Client: The target is a Streptomyces helix-turn-helix domain-containing protein: MPSLSRAAHAPYAPLAAHLATLRKSVRLSQRSLALAAAVSRGTIQNAESGTSAPSLAVLDAILDACRASDHARHDAHTLRDRGRTAARGRPVIAPATQFIYGRGALAAVLASVYEKAGAPSPTTFTRPAAGLTPIPRTTLYNIVNRRRLPATEEQLETFLAVCRVKPSDRAHIHQAWHGLRVFPHPKPPTHRASTQDRATARETVPADAAVRRHR

The starting minibinder is: QLPLISPSALKDAREMLRELRASRSPEEVRQARTAYEIFRARARASGDTSPEVRRILAEFERLL

Computed backbone of the complex, before any changes:
């Protein structure tokens, strides 16, 4: 499986189907359409894959080559916008942040905010804004796959900042994280001791522009 | 506006020319003529006068 791609869905599938219909209406193969639109064959294949969107310039070139009506052009742009919204993140079923009552619920909330933020690239976590503690790539993947919670409050803070979580939700999430750190007895997770998961190395990261804050 | 004609699009156009020289099925010719006419109109509208574009246009004109 690709690491975080979540290739279980194709957010641009409706756009791709629309473009394929337009291409067939002018009786062009993908290859001949590529010539007509002055793009590569791979560009047409990608546009009809459903997994990515053509740029606006490429989309317009395809629509022009297909002699799309104003209605079909409008529909294509609408479908592209819908695909961008769908691609920003996949909903994960998770409780509201004020109702986080266990490790599983917190893990679901963290995975949910990650997907809602559009699954930010690992680089935004390993080299975050100045003042934030880096999160190693392996640690990130364990968090978003619900295998582990952030090990330190600094990691949690970075995760929430990169995912642009609003302040009220951050407060609830921090409260839940602290509550789980103060448990009286081990519940039976399957892993016995010997887990060495404190390997977070603090590295000096180049300061990006301090002005580059998430909102 | 119209994207510039990319090197990969030019490479694909040359491959199409090569195949048209090897095989001239009626459907391939029809598709190539339709696509060529649209491509030519786009090149004129964009003002792309590069020697590679002109050569490709001339070769399509000879074959089609």
């Amino acid at each position: 499986m690709p690491s975080l791609s979540r290739a279980a869905h194709a957010p641009y599938a409706p756009l791709a189907a629309h473009l394929a219909t337009l291409r067939k209406s002018v009786r062009l193969s993908q290859r001949s359409l590529a010539l007509a639109a002055a793009v590569s064959r791979g560009t047409i294949q990608n546009a009809e894959s459903g997994t990515s969107a053509p740029s606006l310039a490429v989309l317009d070139a395809i629509l022009d080559a297909c002699r799309a009506s104003d209605h079909a052009r409008h529909d294509a742009h609408t479908l592209r916008d819908r695909g961008r919204t769908a691609a920003r993140g996949r909903p994960v079923i998770a409780p509201a942040t004020q109702f986080i009552y266990g490790r599983g619920a917190l893990a679901a909330v963290l995975a949910s905010v990650y997907e809602k933020a559009g699954a930010p690239s690992p680089t935004t976590f390993t080299r975050p804004a100045a003042g934030l503690t880096p999160i190693p790539r392996t640690t990130l993947y364990n968090i978003v796959n619900r295998r582990r919670l952030p090990a330190t409050e600094e990691q949690l803070e970075t995760f929430l900042a990169v995912c642009r979580v609003k302040p009220s939700d951050r407060a609830h999430i921090h409260q839940a994280w602290h509550g789980l750190r103060v448990f009286p007895h081990p519940k039976p997770p399957t892993h016995r001791a010997s887990t060495q998961d404190r390997a977070t190395a603090r590295e000096t990261v180049p300061a990006d522009a301090a002005v580059r804050r998430h909102r | 506006q119209l994207p510039l004609i990319s090197p990969s699009a030019l490479k694909d156009a040359r491959e199409m020319l090569r195949e048209l020289r090897a095989s001239r099925s009626p459907e391939e010719v029809r598709q190539a003529r339709t696509a060529y006419e649209i491509f030519r109109a786009r090149a004129r509208a964009s003002g792309d006068t590069s020697p590679e574009v002109r050569r490709i246009l001339a070769e399509f004109e000879r074959l089609l």

Where do they meet?

Consultant: Mainly along target residues R27 to R41, a stretch of helix and loop. The binder's first two helices cover a small nonpolar patch around target L35, A36 and A38, flanked by arginines. All structures and binding outcomes here are predictions from modeled complexes, not measurements.

Client: The first mutant is M16→V with A35→G. Binder M16 rests against target R31 and L35, and binder A35 against S32, L35 and A36. Is predicted binding stronger or weaker?

Consultant: Much weaker, with no reliable placement on the target. Both side chains shrink, which may leave target L35 poorly covered in this setting.

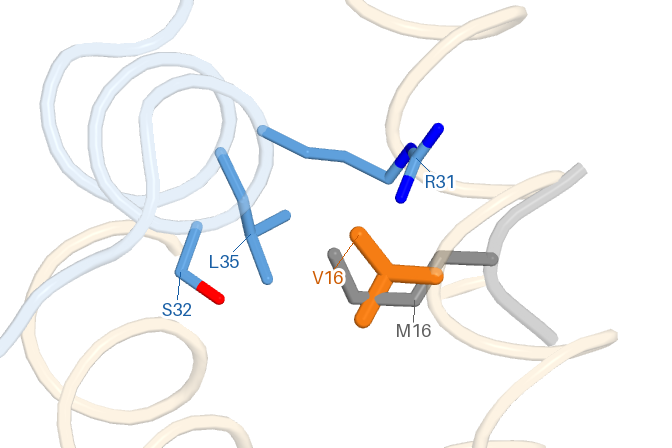
M16→V near target R31, S32 and L35, with the old side chain gray, the new one orange and target residues blue. These views use one predicted model apiece and draw its polar contacts as dashes; only those that persist from model to model count as bonds in the text.

Client: Does S23→D with I38→G hurt or help? The binder's loop residue S23 has no lasting contact, while its I38 meets target A36 and A65.

Consultant: It is predicted to hurt, and the pose becomes uncertain. Glycine removes nonpolar contact and can loosen a helix, but the aspartate could also contribute.

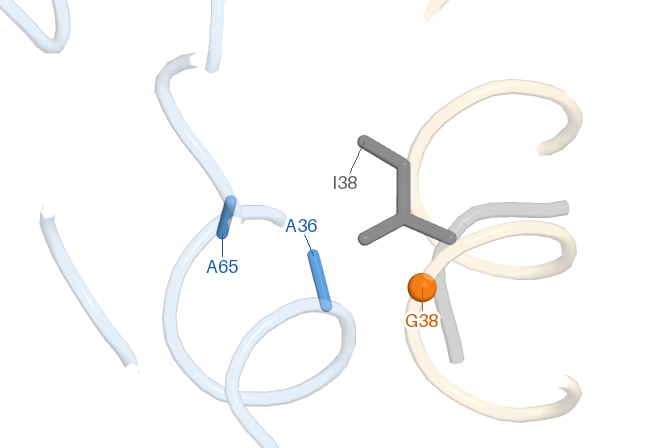
I38→G beside target A36 and A65.

Client: E28→I and R54→Q change the binder's second and third helices, where neither residue steadily touches the target. Tighter or looser?

Consultant: Far looser, by prediction, with no dependable pose. The contacts don't explain it.

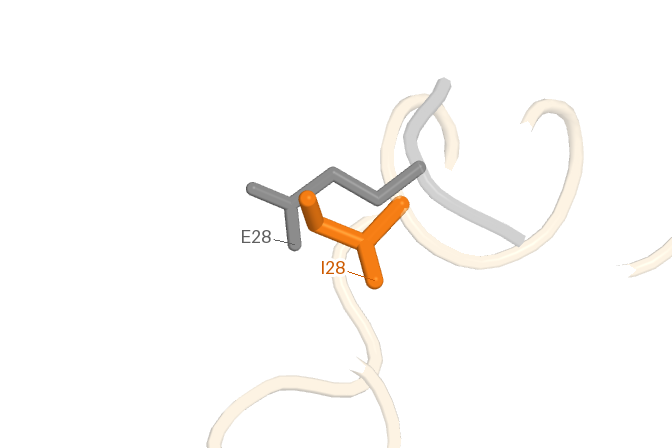
E28→I superimposed on the starting pose, with no target residue close enough to show.

Client: Now I38→G with R54→Q, of which only I38 packs on the target, at A36 and A65. Stronger or weaker?

Consultant: Weaker in the model, and the binder's position is unresolved. Lost packing is a possible cause, though neither mutation appears alone.

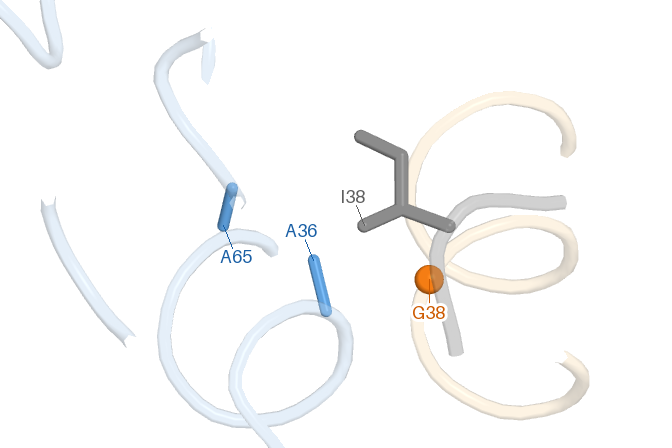
I38→G with target A36 and A65 alongside.

Client: Binder A9, on the first helix, touches target A38 and V39, and binder A35 faces S32, L35 and A36. Do A9→S and A35→S hurt or help?

Consultant: They hurt predicted binding badly, leaving no clear docking. Hydroxyls in these close, mostly nonpolar spots may give up water without finding hydrogen-bond partners.

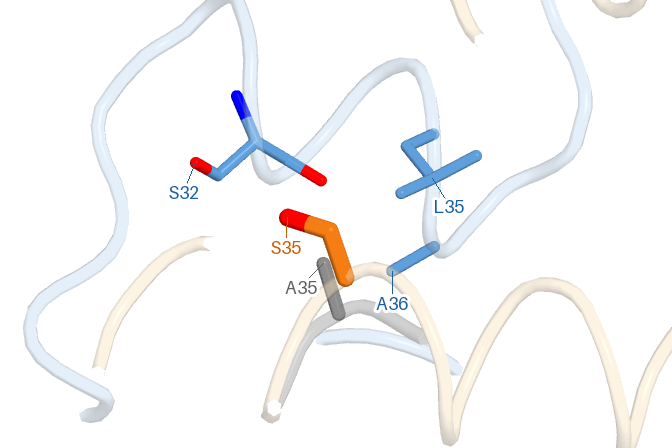
A35→S overlaid on the starting pose, near target S32, L35 and A36.

Client: Next, F39→L and R42→F. Binder F39 covers target L35 and A38. Binder R42 hydrogen-bonds to the backbone of A36 and A61 and lies against A37, A38 and A61. Tighter or looser?

Consultant: Much looser is the prediction, without a trustworthy pose. Phenylalanine cannot make arginine's hydrogen bonds, and leucine offers less surface than the ring it replaces. Either could matter.

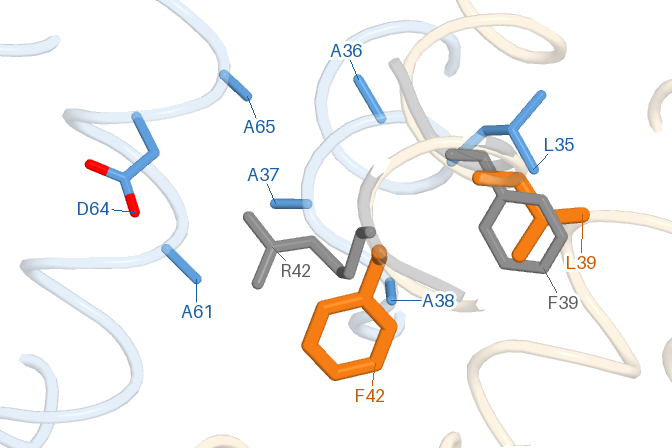
R42→F and F39→L overlaid on the starting pose, by target L35 to A38 and A61.

Client: What about R30→E with Q31→M? Binder R30 leans on target R27 and bonds to its backbone. Binder Q31 packs against L28 and hydrogen-bonds to S29 and S32. Stronger or weaker?

Consultant: Computed binding is far weaker, and no arrangement is convincing. Glutamate might seem to suit target R27, but both replacements remove side-chain hydrogen-bond donors, probably releasing this edge.

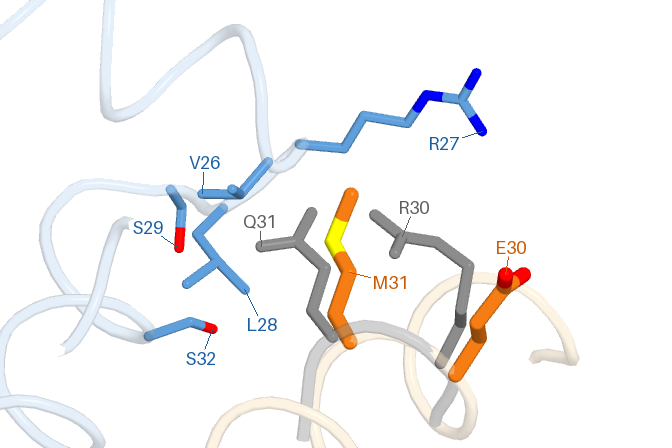
Q31→M and R30→E superimposed on the starting pose, beside target R27, L28, S29 and S32.

Client: Does A13→G with R42→K hurt or help? Binder A13 only grazes target L35, while R42 makes those backbone bonds to A36 and A61.

Consultant: It is expected to hurt, and the pose is in doubt. Lysine keeps the charge but lacks arginine's broad hydrogen-bonding group. Glycine may also soften the first helix.

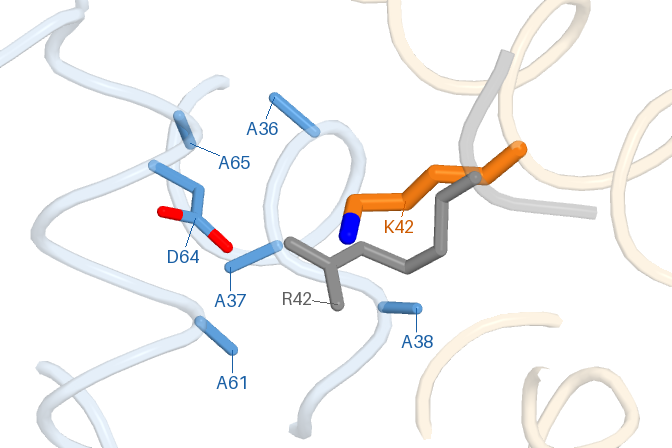
R42→K near target A36, A37, A38 and A61.

Client: Take P3→V with A9→L. Binder P3 sits in the opening loop without a regular contact, and A9 meets target A38 and V39. Tighter or looser?

Consultant: Far looser in the prediction, with no settled placement. Leucine may be too large for the space alanine fills, although the loop change cannot be excluded.

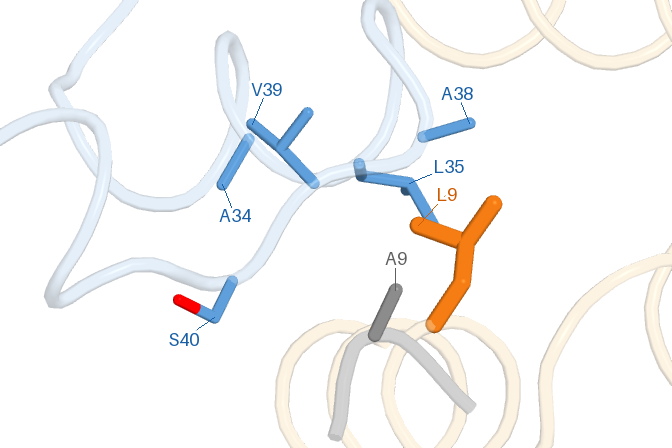
A9→L beside target L35, A38 and V39.

Client: And L4→Y with I38→V? Binder L4 has no steady partner, and I38 lies on target A36 and A65. Stronger or weaker?

Consultant: Predicted binding is much weaker, and the docking is unreliable. Valine is a poor helix former, but the contacts hardly explain so large a drop.

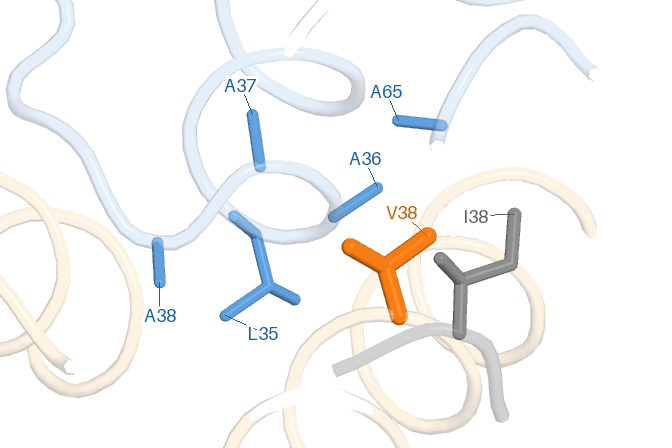
I38→V overlaid on the starting pose, near target A36 and A65.

Client: Do L2→V and F39→I hurt or help? Binder L2 makes no consistent contact, whereas F39 lies over target L35 and A38.

Consultant: They hurt greatly in the model, which finds no firm pose. Both mutants lacking F39 fare badly, suggesting its flat ring matters, though each carries another mutation.

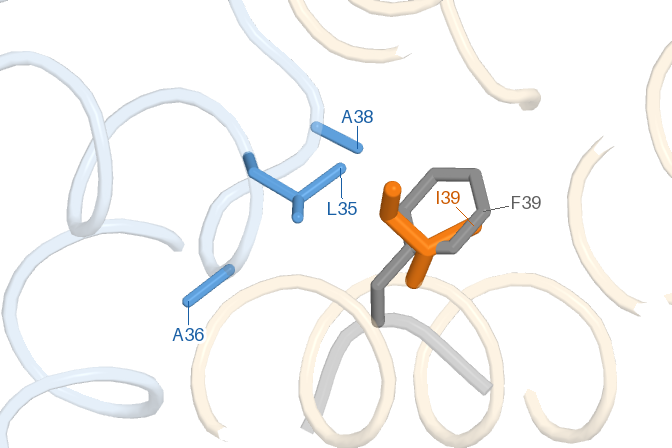
F39→I superimposed on the starting pose, by target L35, A36 and A38.

Client: Consider A35→G with I38→F. Both binder residues touch target A36, with A35 also reaching S32 and L35, and I38 reaching A65. Tighter or looser?

Consultant: Much looser, as modeled, with the placement unclear. A bulky ring at 38 may hold the helix away from this shallow surface.

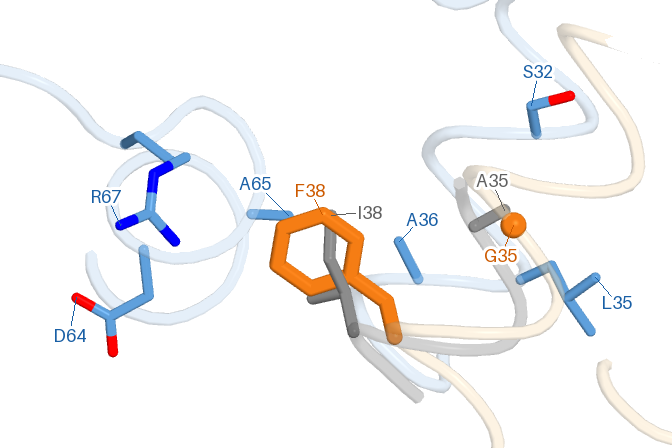
I38→F and A35→G near target S32, L35, A36 and A65.

Client: Next is D12→T with I38→G. Binder D12 forms a salt bridge with target R41 and bonds to its backbone, while I38 contacts A36 and A65. Stronger or weaker?

Consultant: Far stronger by prediction, so this becomes the current lead. T12 packs against target L35, and G38 just brushes A36. Binder E37 gains a salt bridge to target R67, while binder E15 loses its bridge to R41. The binder seems to reseat, trading its hold on R41 for nonpolar contact. Since I38→G fares worse with other partners, D12→T looks important, alone or in combination.

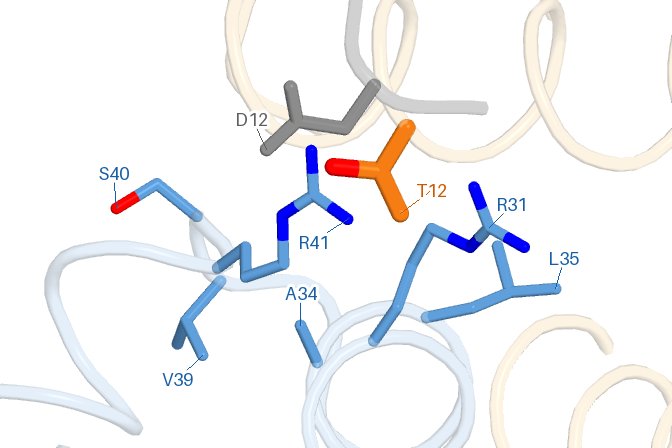
D12→T among target A34, L35, V39 and R41.

Client: On that lead, do A13→W and F60→W hurt or help? Binder A13 skims target L35, and F60 packs against it from the third helix.

Consultant: They are predicted to hurt severely, and no pose stands out. Two tryptophans probably crowd L35 or the binder's own core. The current lead stays.

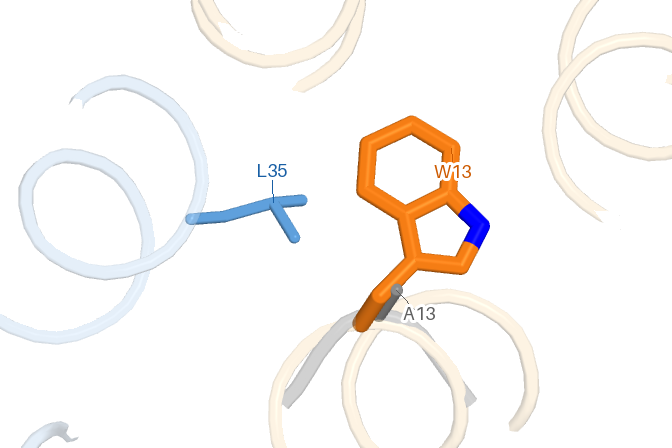
A13→W beside target L35.

Client: Now M16→V and A35→G on the current lead, where both binder residues rest on target S32 and L35. Tighter or looser?

Consultant: Tighter in the prediction, and both are carried forward. V16 packs against target R31 and L35, and G35 forms a backbone-to-backbone hydrogen bond with A36. Binder Q31 adds a bond to target R27's backbone and packing on S32. This same pair does much worse on the starting design, so the outcome depends on T12, G38 or both. Perhaps smaller side chains let the helix approach closely once position 38 is cleared.

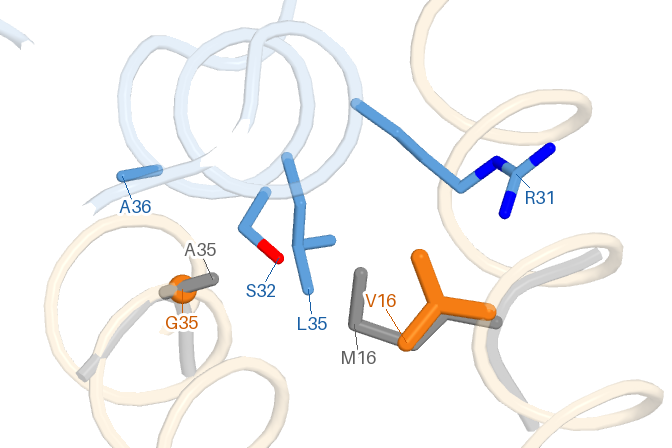
A35→G and M16→V near target R31, S32, L35 and A36.

Client: On this lead, take A32→D with F60→V. Binder A32 lightly touches target S32 and L35, and F60 sits against L35. Stronger or weaker?

Consultant: Much weaker, as computed. D32 gains a salt bridge to target R31, and binder E15 regains one to R41. But V60 has no steady contact, binder Q31 loses its hold on L28 and S29, and binder R24 nears the like-charged target R31. The new bridges apparently cannot repay the lost fit.

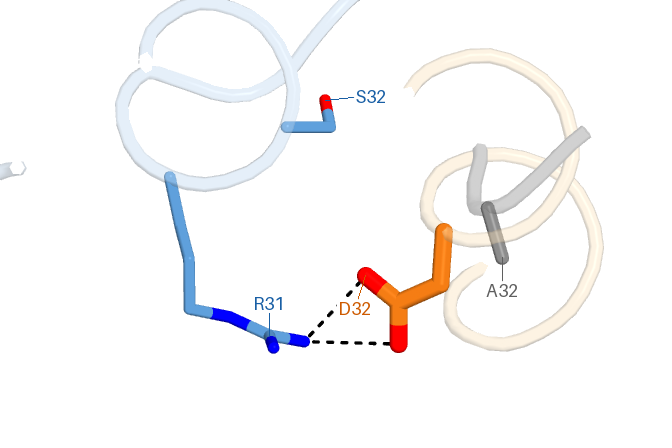
A32→D beside target R31 and S32.

Client: Which design is best overall?

Consultant: The one carrying D12→T, M16→V, A35→G and I38→G. It is predicted to bind far better than the start, with a confidently modeled interface. Its sequence is: QLPLISPSALKTAREVLRELRASRSPEEVRQARTGYEGFRARARASGDTSPEVRRILAEFERLL

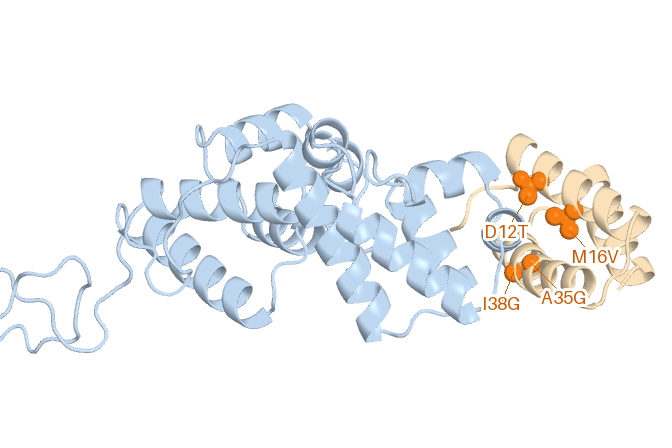
The final complex, with the target pale blue, the binder pale orange and side chains changed from the start as orange spheres.

Client: So what does this target want from a binder?

Consultant: The predictions favor a close, mostly nonpolar fit around target L35, supplied by binder T12, V16, F39 and F60, with a small A9 against target A38. T12 also bonds to target V39's backbone. Glycines at binder 35 and 38 appear to allow close approach to target A36, but are favored only in designs that also have T12.

Around that center, they favor hydrogen-bonding side chains: binder R30 and Q31 for the target's R27 to S32 stretch, and R42 for the backbone of target A37. Binder E19 and E27 supply acidic partners for target R31 and R27.

They disfavor mutants that add bulk at binder 9, 13, 38 or 60, put serines at 9 and 35, replace F39, R42 or the R30 and Q31 pair, or gain salt bridges at the expense of packing. Every mutation comes paired, so these preferences are inferences about combinations.